The target is thiopurine S-methyltransferase from Boreoeutheria.

Target sequence: MSLGIKEHPDAEVQKNRVLTLDDWQDKWVTRHIAFHQEQGHQLLKKHFDTFLKGQSGLRVFFPLCGKAIEMKWFADRGHTVVGVEISEIGIREFFAEQNLSYTEEPLTEIAGAKVFKSSSGNISLYCCSIFDLPRANIGKFDRIWDRGALVAVNPGDRDRYADIILSLLRKGYHYLLVVLSYDPTKHTGPPFYVPDAELKKLFGTKCNMQCLEEVDALEERHKTWGVDYFFEKLYLLTEK

Starting minibinder sequence: SERERELLRRMREAIRNGDPDAFLEALKEFVDEVDDGNIDKERLYEELMDRKDDGISRDSLQLYFNTMIIRMFY

This is the structural model for those sequences.
Amino acid sequence: MSLGIKEHPDAEVQKNRVLTLDDWQDKWVTRHIAFHQEQGHQLLKKHFDTFLKGQSGLRVFFPLCGKAIEMKWFADRGHTVVGVEISEIGIREFFAEQNLSYTEEPLTEIAGAKVFKSSSGNISLYCCSIFDLPRANIGKFDRIWDRGALVAVNPGDRDRYADIILSLLRKGYHYLLVVLSYDPTKHTGPPFYVPDAELKKLFGTKCNMQCLEEVDALEERHKTWGVDYFFEKLYLLTEK
Amino acid sequence: SERERELLRRMREAIRNGDPDAFLEALKEFVDEVDDGNIDKERLYEELMDRKDDGISRDSLQLYFNTMIIRMFY
């Protein structure tokens, strides 16, 4: 490993300069900072009660869920949580870190796929590509929390992603979506820049869209991507 | 580092070519380069080997890569 290279924004991974020993330490700190967002996403915390509207027994979907602690927040309040994540590593870490016992079962509908279910039965995490997920017939949802998912999908696959998400929504749904605003000439993704015009194209025919907040989310790790500003935008999508 | 950037480049090329063997080889080197003992490397490699044997698609490789990047850096 070189301890003195540069970070370079032309990679689809965030690297943008000649690294020194300090640069290697910065990369490590940046990676740990990403892992230490285990306190949950601040925008979801802020809007959590409004998102649930005092209801219980809702079905909540987490696309590309990783080990998002927020899944436990909903489960603890009597909701059914379903997630999808292509790698089982994050899924196993979620159950371990939350001290939840679980079972795992193969899915015959999708080769190589599994479902991990908490022993209480209120959390089901599907380990497969979200693009294969429709074959599992997972039902429909009252709520979706989309952070790190739409922005993880290559631009050419956004229409397919949106079609799947829209197919999973129940009447009366609320869909919270985090997208990013940064200079796309400095970083090509992932996470990808998704402009407002693209969001309108993907969802505007079927959904009312309201930007609830735009927050400055620039941190040191984002600077290693080559960006000078980095905003998270929270959209609420609802039925027309 | 330049080595990490080259390994990521190799992973992207493997995805473009639909070559899960080349992807797995580059991934192993990348994880060895960046892992501080927190990644369950054996389960990761086993998972990809199973997906390869089941005929993992280029689209799934791409999503796997994108998800890994999001988890590590976003």

All structures and outcomes below come from a model's prediction of the interface, and none is measured.

## Mutant 1: position 42

The first mutation changes the binder's glutamate 42 to methionine, at a site in helix 3 with no steady contact with the target. The mutant ranks better than the starting design and becomes the reference, the design on which further mutations are made and against which they are judged.

Met42 forms no lasting contact either. The binder shifts, its Arg43 moves away from the like-charged target Arg92, and its Arg51 loses a hydrogen bond to the backbone of target Ile86. Any benefit is probably indirect.

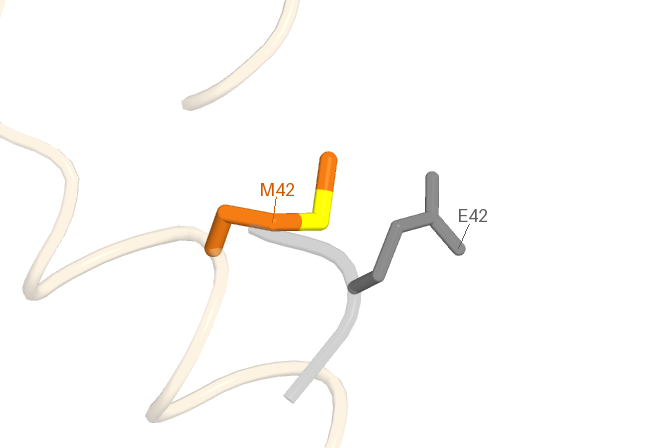
Glutamate 42 (gray) to methionine (orange), with the old binder laid onto the new pose; target residues, otherwise blue, are too distant to be drawn. Here and below, any dashes link polar atoms that lie close in one sampled model; only those that persist from model to model count as bonds in the text.

## Mutant 2: positions 70 and 71

Two neighbors in helix 4 change, isoleucine 70 to asparagine and arginine 71 to tyrosine. Ile70 rests against target Ala152, Pro190 and Pro191, while Arg71 has no stable partner in this reference. The pair is predicted to be very harmful and is dropped.

Asn70 keeps Ala152 and hydrogen-bonds to the backbone of target Gly148 but leaves both prolines, and Tyr71 only grazes target Lys67. A polar amide may suit this nonpolar patch poorly, though either mutation could be responsible.

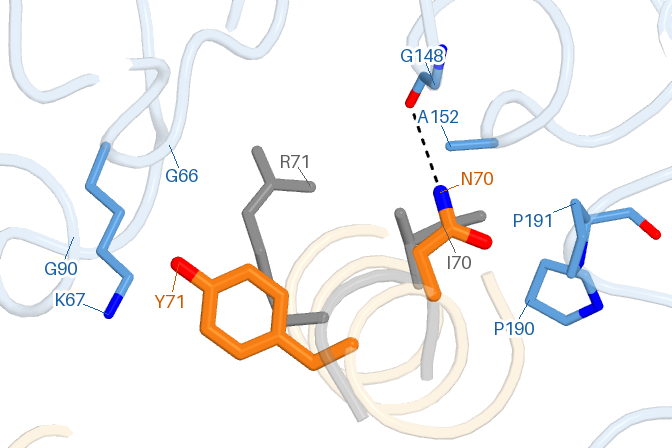
Isoleucine 70 to asparagine and arginine 71 to tyrosine, with target Lys67, Gly148, Ala152, Pro190 and Pro191.

## Mutant 3: positions 40, 43 and 67

This mutant combines aspartate 40 to isoleucine, arginine 43 to alanine and threonine 67 to valine. In helix 3, Asp40 lies near the like-charged target Glu93 and Arg43 leans on target Ile89. In helix 4, Thr67 brushes target Glu85 and Ile86.

The mutant ranks far worse, and the reference stands. The binder cannot be placed with confidence, so no new contacts are available to explain the result.

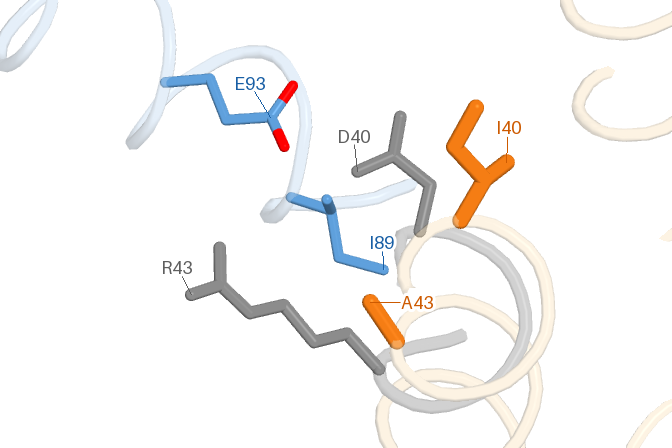
Arginine 43 to alanine and aspartate 40 to isoleucine, laid onto the earlier pose, with target Ile89 and Glu93.

## Mutant 4: positions 70 and 73

The mutations are isoleucine 70 to valine and phenylalanine 73 to tyrosine, both in helix 4. Ile70 covers target Ala152, Pro190 and Pro191, and Phe73 meets target Trp225 while its backbone hydrogen-bonds to target Arg221. Together they are predicted to be helpful, and both enter the reference.

Val70 retains Ala152 and Pro191, and Tyr73 repeats the contacts of phenylalanine. One site stays nonpolar and the other aromatic, but the contacts do not account for the gain.

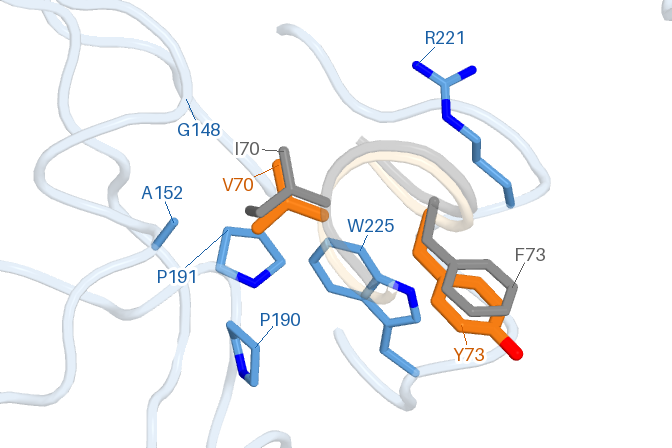
Isoleucine 70 to valine and phenylalanine 73 to tyrosine, with target Ala152, Pro190, Pro191, Arg221 and Trp225.

## Mutant 5: positions 64 and 74

Here tyrosine 64 to glutamine accompanies tyrosine 74 to asparagine. Tyr64, in helix 4, lies against target Ile86 and Ser87 and hydrogen-bonds to the Ile86 backbone. The terminal Tyr74 nestles among target Arg147, Gly148, Leu180, Pro191, Phe230 and Glu232, hydrogen-bonding to Glu232 and, through its backbone, to target Arg147 and Arg221. The mutant ranks worse and is not kept.

In a shifted complex, Gln64 retains only its packing against Ile86, and Asn74 only the backbone bond to Arg221. Binder Asp59 loses a salt bridge to target Arg160, while binder Arg43 gains one to target Glu93. The losses may outweigh the gains in this combination, without either tyrosine being essential.

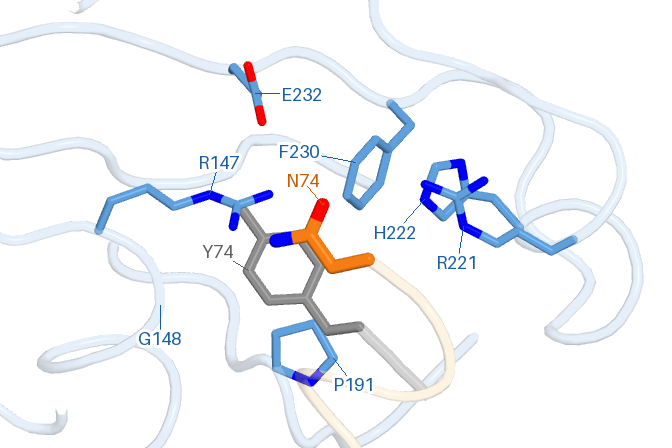
Tyrosine 74 to asparagine, with target Arg147, Pro191, Arg221, Phe230 and Glu232.

## Mutant 6: positions 31, 36 and 69

The changes are valine 31 to isoleucine in helix 2, aspartate 36 to tyrosine in a loop, and isoleucine 69 to valine in helix 4. Only Ile69 has a consistent partner, target Pro190. This combination ranks better, and all three mutations are carried forward.

Val69 stays on Pro190, Ile31 makes no regular contact, and Tyr36 reaches target Gln14. The added packing might contribute, but its effect is not isolated.

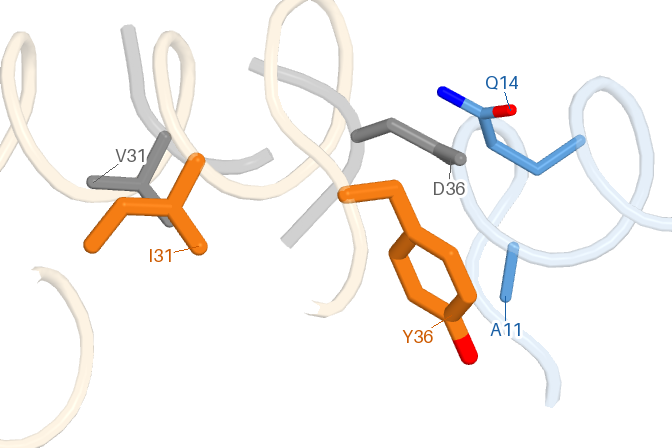
Aspartate 36 to tyrosine and valine 31 to isoleucine, with target Ala11 and Gln14.

## Mutant 7: positions 29, 47 and 71

This mutant carries glutamate 29 to asparagine, glutamate 47 to tyrosine and arginine 71 to histidine. Glu29, in helix 2, has no settled contact. Glu47, in helix 3, hydrogen-bonds to target Ser87, and Arg71 now forms a salt bridge with target Glu85. The set is predicted to be highly harmful and is discarded.

The binder moves, neither Asn29 nor Tyr47 engages the target, and His71 only skims target Gly66 and Glu85. Losing both polar anchors is a plausible cause.

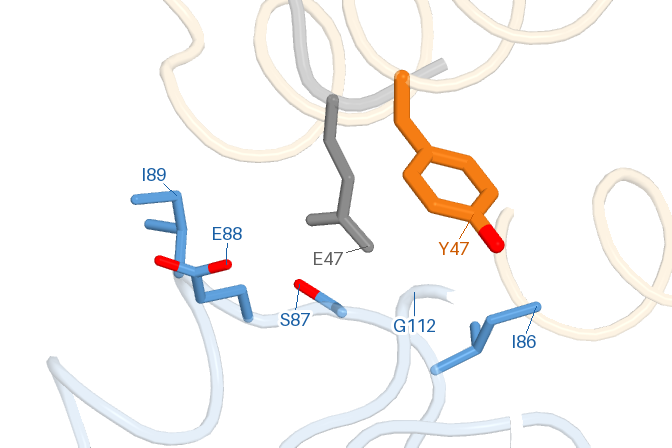
Glutamate 47 to tyrosine, with target Ile86, Ser87, Glu88 and Ile89.

## Mutant 8: positions 1 and 64

Serine 1 to glycine is paired with tyrosine 64 to glutamine. The N-terminal Ser1 has no stable partner, whereas Tyr64 contacts target Ile86 and Ser87 and bonds to the Ile86 backbone. The ranking is about the same, and the reference is retained.

Gly1 remains free, and Gln64 touches Ile86 without the hydrogen bond. As the binder resettles, its Met42 meets target Trp24 and its Arg43 pairs with target Glu93, perhaps offsetting lost links to target Arg160, Asn154 and Pro191. The ring at position 64 appears dispensable here.

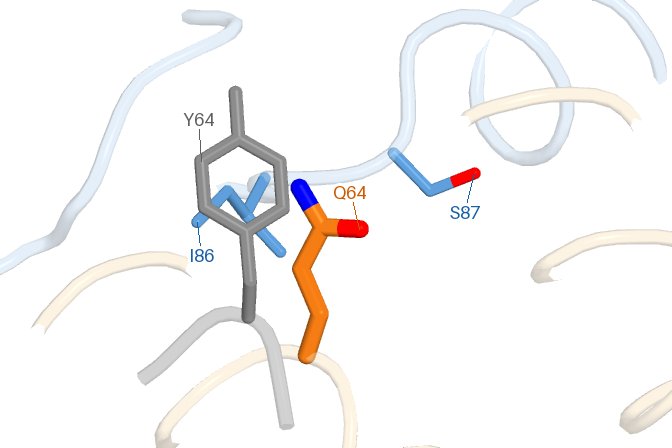
Tyrosine 64 to glutamine, with target Ile86 and Ser87.

## Mutant 9: positions 69 and 71

Helix 4 receives valine 69 to lysine and arginine 71 to histidine. Val69 sits against target Pro190, and Arg71 pairs with target Glu85. The mutant ranks far worse, so neither mutation is kept.

With the binder displaced, Lys69 keeps Pro190 and bonds to the backbone of target Gly189. His71 contacts target Phe35 and Gly66 and hydrogen-bonds to Glu85. Histidine is shorter than arginine and mostly neutral, so it probably replaces the salt bridge poorly, although Lys69 may share the cost.

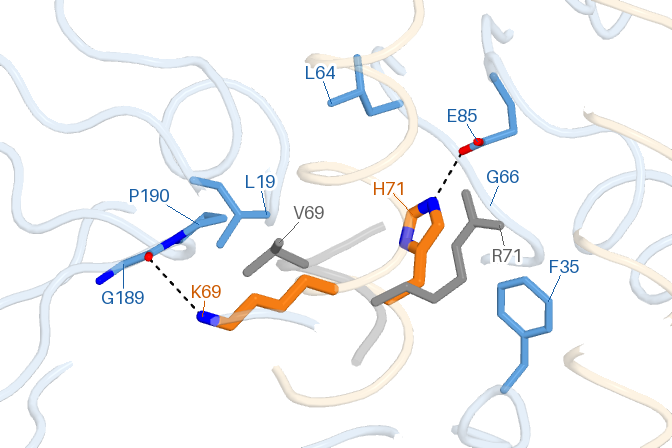
Arginine 71 to histidine and valine 69 to lysine, with target Phe35, Gly66, Glu85, Gly189 and Pro190.

## Mutant 10: position 71

A single mutation, arginine 71 to tryptophan, replaces the salt-bridge partner of target Glu85. It is predicted to be harmful and is set aside.

Trp71 rests on target Gly90 instead, and the repositioned binder loses hydrogen bonds to target Asn154 and Ile86. This isolated change suggests that aromatic bulk cannot substitute for a positive charge beside Glu85.

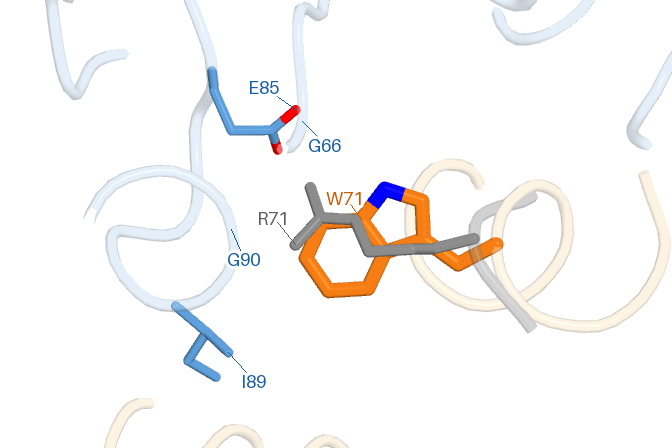
Arginine 71 to tryptophan, with target Gly66, Glu85, Ile89 and Gly90.

## Mutant 11: positions 36 and 40

The mutations are tyrosine 36 to glutamate and aspartate 40 to threonine. Tyr36 touches target Gln14, and Asp40 lies against target Ile89, near the negative Glu93. The pair is predicted to be harmless but brings no gain, leaving the reference unchanged.

The binder shifts, Glu36 loses Gln14, and Thr40 hydrogen-bonds to Glu93. Relief of charge repulsion may balance the lost packing, or both sites may matter little.

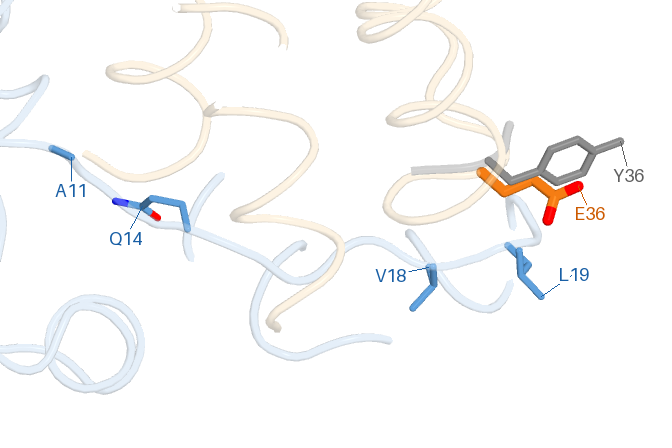
Tyrosine 36 to glutamate, with target Ala11, Gln14, Val18 and Leu19.

## Mutant 12: positions 40, 64 and 70

This mutant joins aspartate 40 to alanine, tyrosine 64 to threonine and valine 70 to isoleucine. Asp40 adjoins target Ile89 and Glu93, Tyr64 engages target Ile86 and Ser87, and Val70 covers target Ala152, Pro190 and Pro191. It ranks worse than the reference and is dropped.

Ile70 adds target Val151 to its contacts, but Ala40 and Thr64 scarcely reach the target. The shorter side chains may give up more than isoleucine adds, though the effects cannot be separated.

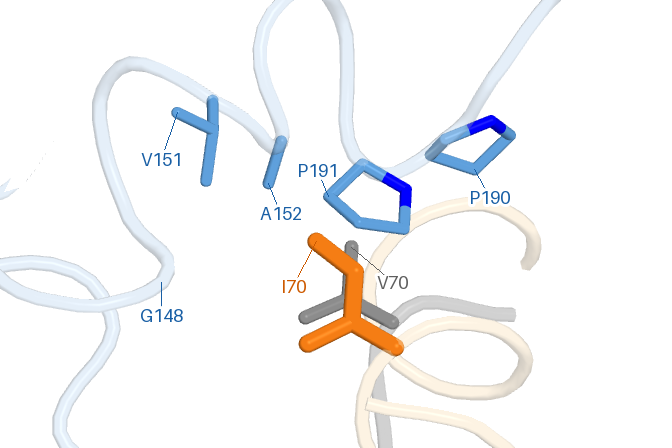
Valine 70 to isoleucine, with target Val151, Ala152, Pro190 and Pro191.

## Mutant 13: positions 1, 39 and 74

The changes are serine 1 to glycine, isoleucine 39 to glutamate in helix 3, and tyrosine 74 to asparagine. Ser1 and Ile39 lack regular partners, while Tyr74 makes its broad set of contacts, including target Arg147, Leu180, Phe230 and Glu232. The mutant ranks better and becomes the reference, with all three mutations.

Glu39 forms a salt bridge with target Lys67, and Gly1 grazes target Thr224. Asn74 keeps only Leu180 and the backbone bond to Arg147. In the adjusted complex, binder Arg43 pairs with target Glu93 despite nearing Lys67, and binder Glu47 bonds to the backbone of target Ile89. These helix 3 interactions may outweigh the loss of the ring and of links to target Arg160 and Asn154, but no single mutation can be credited.

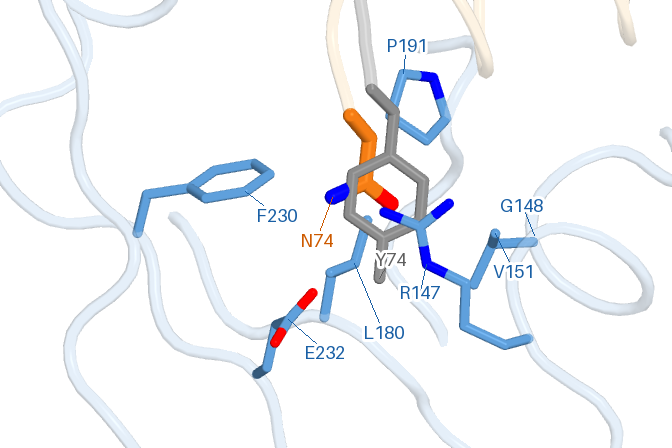
Tyrosine 74 to asparagine, with target Arg147, Leu180, Phe230 and Glu232.

## Mutant 14: position 71

The only mutation is arginine 71 to isoleucine. Arg71 bridges to target Glu85 and now also hydrogen-bonds to the backbone of target Leu64. The change is predicted to be very harmful and is not adopted.

No reliable placement emerges for the binder. Isoleucine's short, nonpolar side chain can supply neither interaction, which likely explains the drop.

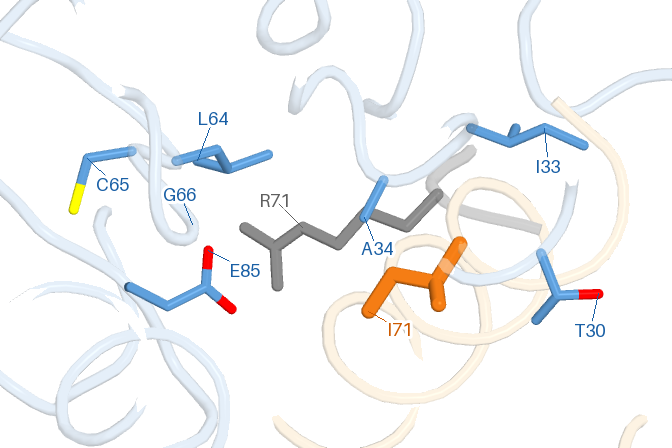
Arginine 71 to isoleucine, with target Leu64, Cys65, Gly66 and Glu85.

## Mutant 15: positions 63 and 74

Leucine 63 to proline is combined with asparagine 74 to glutamine. Leu63, in helix 4, contacts target Ile86 and Ser129, and Asn74 engages target Arg147 and Leu180. The result ranks far worse, and the reference holds.

Gln74 preserves both partners, whereas Pro63 keeps only Ile86, and binder Arg51 loses its salt bridge to target Glu88. Proline lacks the amide hydrogen that a helix needs, making it the likelier cause, although it is not tested alone.

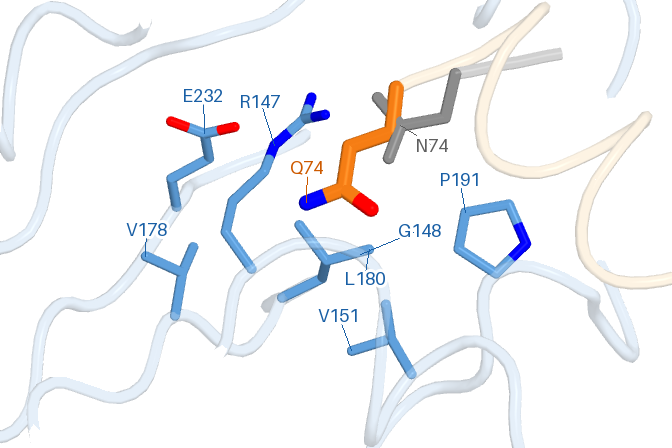
Asparagine 74 to glutamine, with target Arg147, Gly148 and Leu180.

## Mutant 16: position 47

This mutant changes glutamate 47 to leucine. Glu47 lies along target Ser87, Glu88 and Ile89, hydrogen-bonding to the serine and to the backbone of the other two. The mutation is predicted to be harmful and is discarded.

Leu47 touches only Glu88, and the salt bridge from binder Glu39 to target Lys67 disappears. Target Glu88 and Ile89 begin a helix, where exposed backbone amides probably favor a carboxylate over a hydrocarbon.

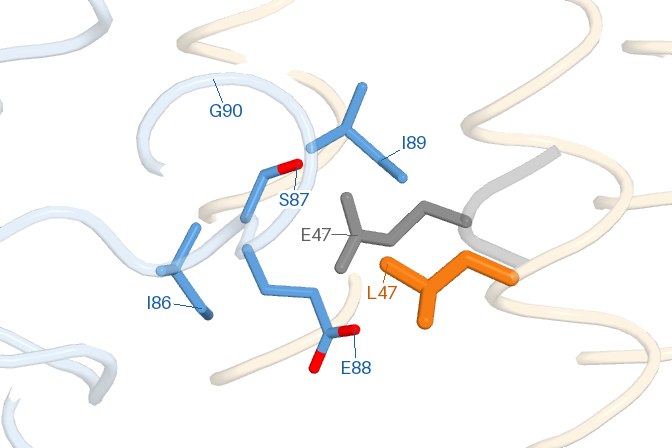
Glutamate 47 to leucine, with target Ser87, Glu88 and Ile89.

## Mutant 17: positions 65, 66 and 74

The mutations are phenylalanine 65 to leucine, asparagine 66 to methionine and asparagine 74 to glutamate. In helix 4, Phe65 brushes target Pro190, and Asn66 touches that proline while hydrogen-bonding to target Asn154 and the Ala152 backbone. Asn74 meets target Arg147 and Leu180. The mutant ranks far worse and is not carried forward.

The binder adopts a different placement, leaving Leu65 without a steady partner. Glu74 forms a salt bridge with Arg147, and Met66 lies against target Ala152, Pro190 and Phe192 without hydrogen bonds. Asn66's bonds may help position helix 4, though the other mutations could also contribute.

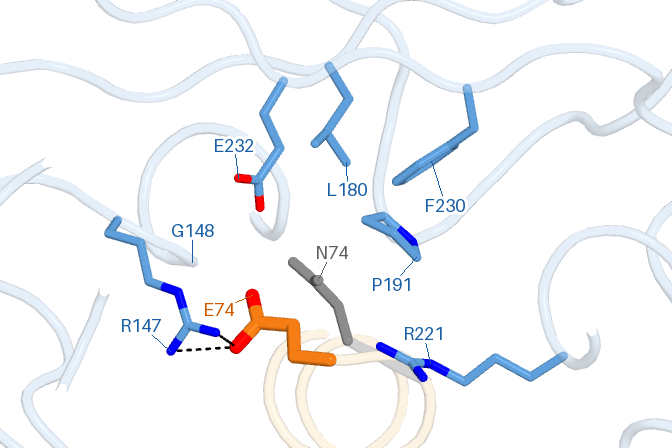
Asparagine 74 to glutamate, with target Arg147, Leu180, Arg221 and Glu232.

## Mutant 18: positions 12, 62 and 71

This mutant carries arginine 12 to glutamate, glutamine 62 to threonine and arginine 71 to alanine. Arg12, in helix 1, bonds to the backbone of target Gly189. In helix 4, Gln62 contacts target Asn154, and Arg71 holds target Leu64 and Glu85. The combination is predicted to be highly harmful, and the reference is kept.

Glu12 and Thr62 make only glancing contacts, Ala71 has no steady partner, and the binder shifts. Removal of Arg71 is a likely cause, given the single mutations at that site.

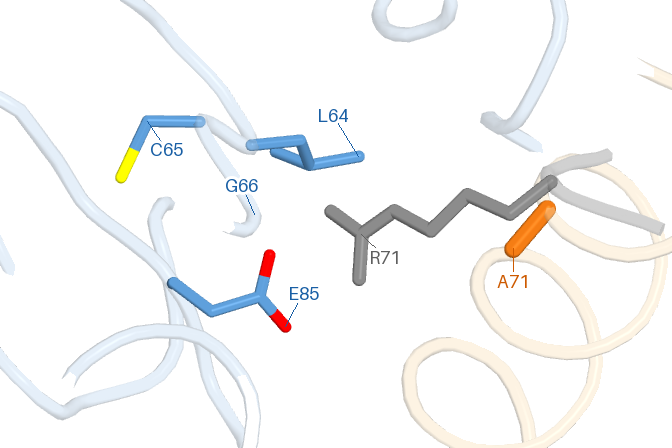
Arginine 71 to alanine, with target Leu64, Cys65, Gly66 and Glu85.

## The best design and what the target favors

Mutant 13 is the best design overall. It ranks far better than the start, and its interface is predicted with confidence. It carries Gly1, Ile31, Tyr36, Glu39, Met42, Val69, Val70, Tyr73 and Asn74, accumulated through mutants 1, 4, 6 and 13.

Final sequence: GERERELLRRMREAIRNGDPDAFLEALKEFIDEVDYGNEDKMRLYEELMDRKDDGISRDSLQLYFNTMVVRMYN

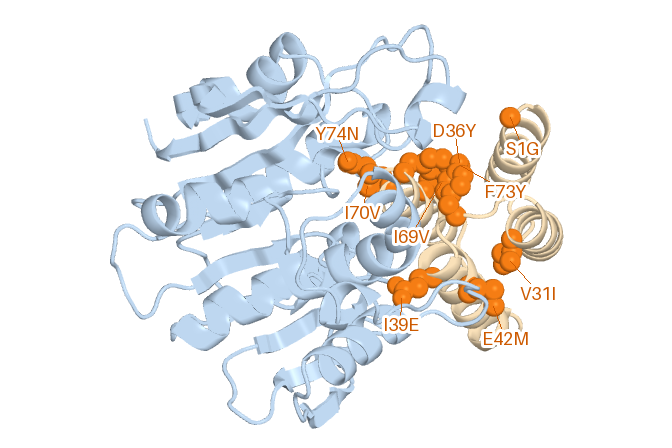
The whole final complex, with the target pale blue, the binder pale orange and the side chains that differ from the start as orange spheres.

The predictions favor an interface carried by binder helices 3 and 4, with the clearest evidence at two charged positions. Position 71 is best as arginine, whose long, positive side chain reaches target Glu85 and the Leu64 backbone. Position 47 favors glutamate, which hydrogen-bonds to target Ser87 and the start of the following helix.

Evidence elsewhere comes mostly from combined mutations. It favors small nonpolar residues at binder positions 69 and 70, on the patch formed by target Ala152, Pro190 and Pro191. It also supports a hydrogen-bonding amide at 66 beside target Asn154, leucine at 63 against target Ile86, and an aromatic ring at 73 against target Trp225. Complementary charges at binder positions 39 and 43 may help by pairing with target Lys67 and Glu93. Positions 64 and 74 can lose their tyrosines in some combinations, so more contacts do not always mean a better ranking.

The predictions weigh against uncharged replacements at binder positions 47 and 71. With less certainty, they also disfavor proline within helix 4, polar or charged side chains at 69 and 70, and a nonpolar residue at 66.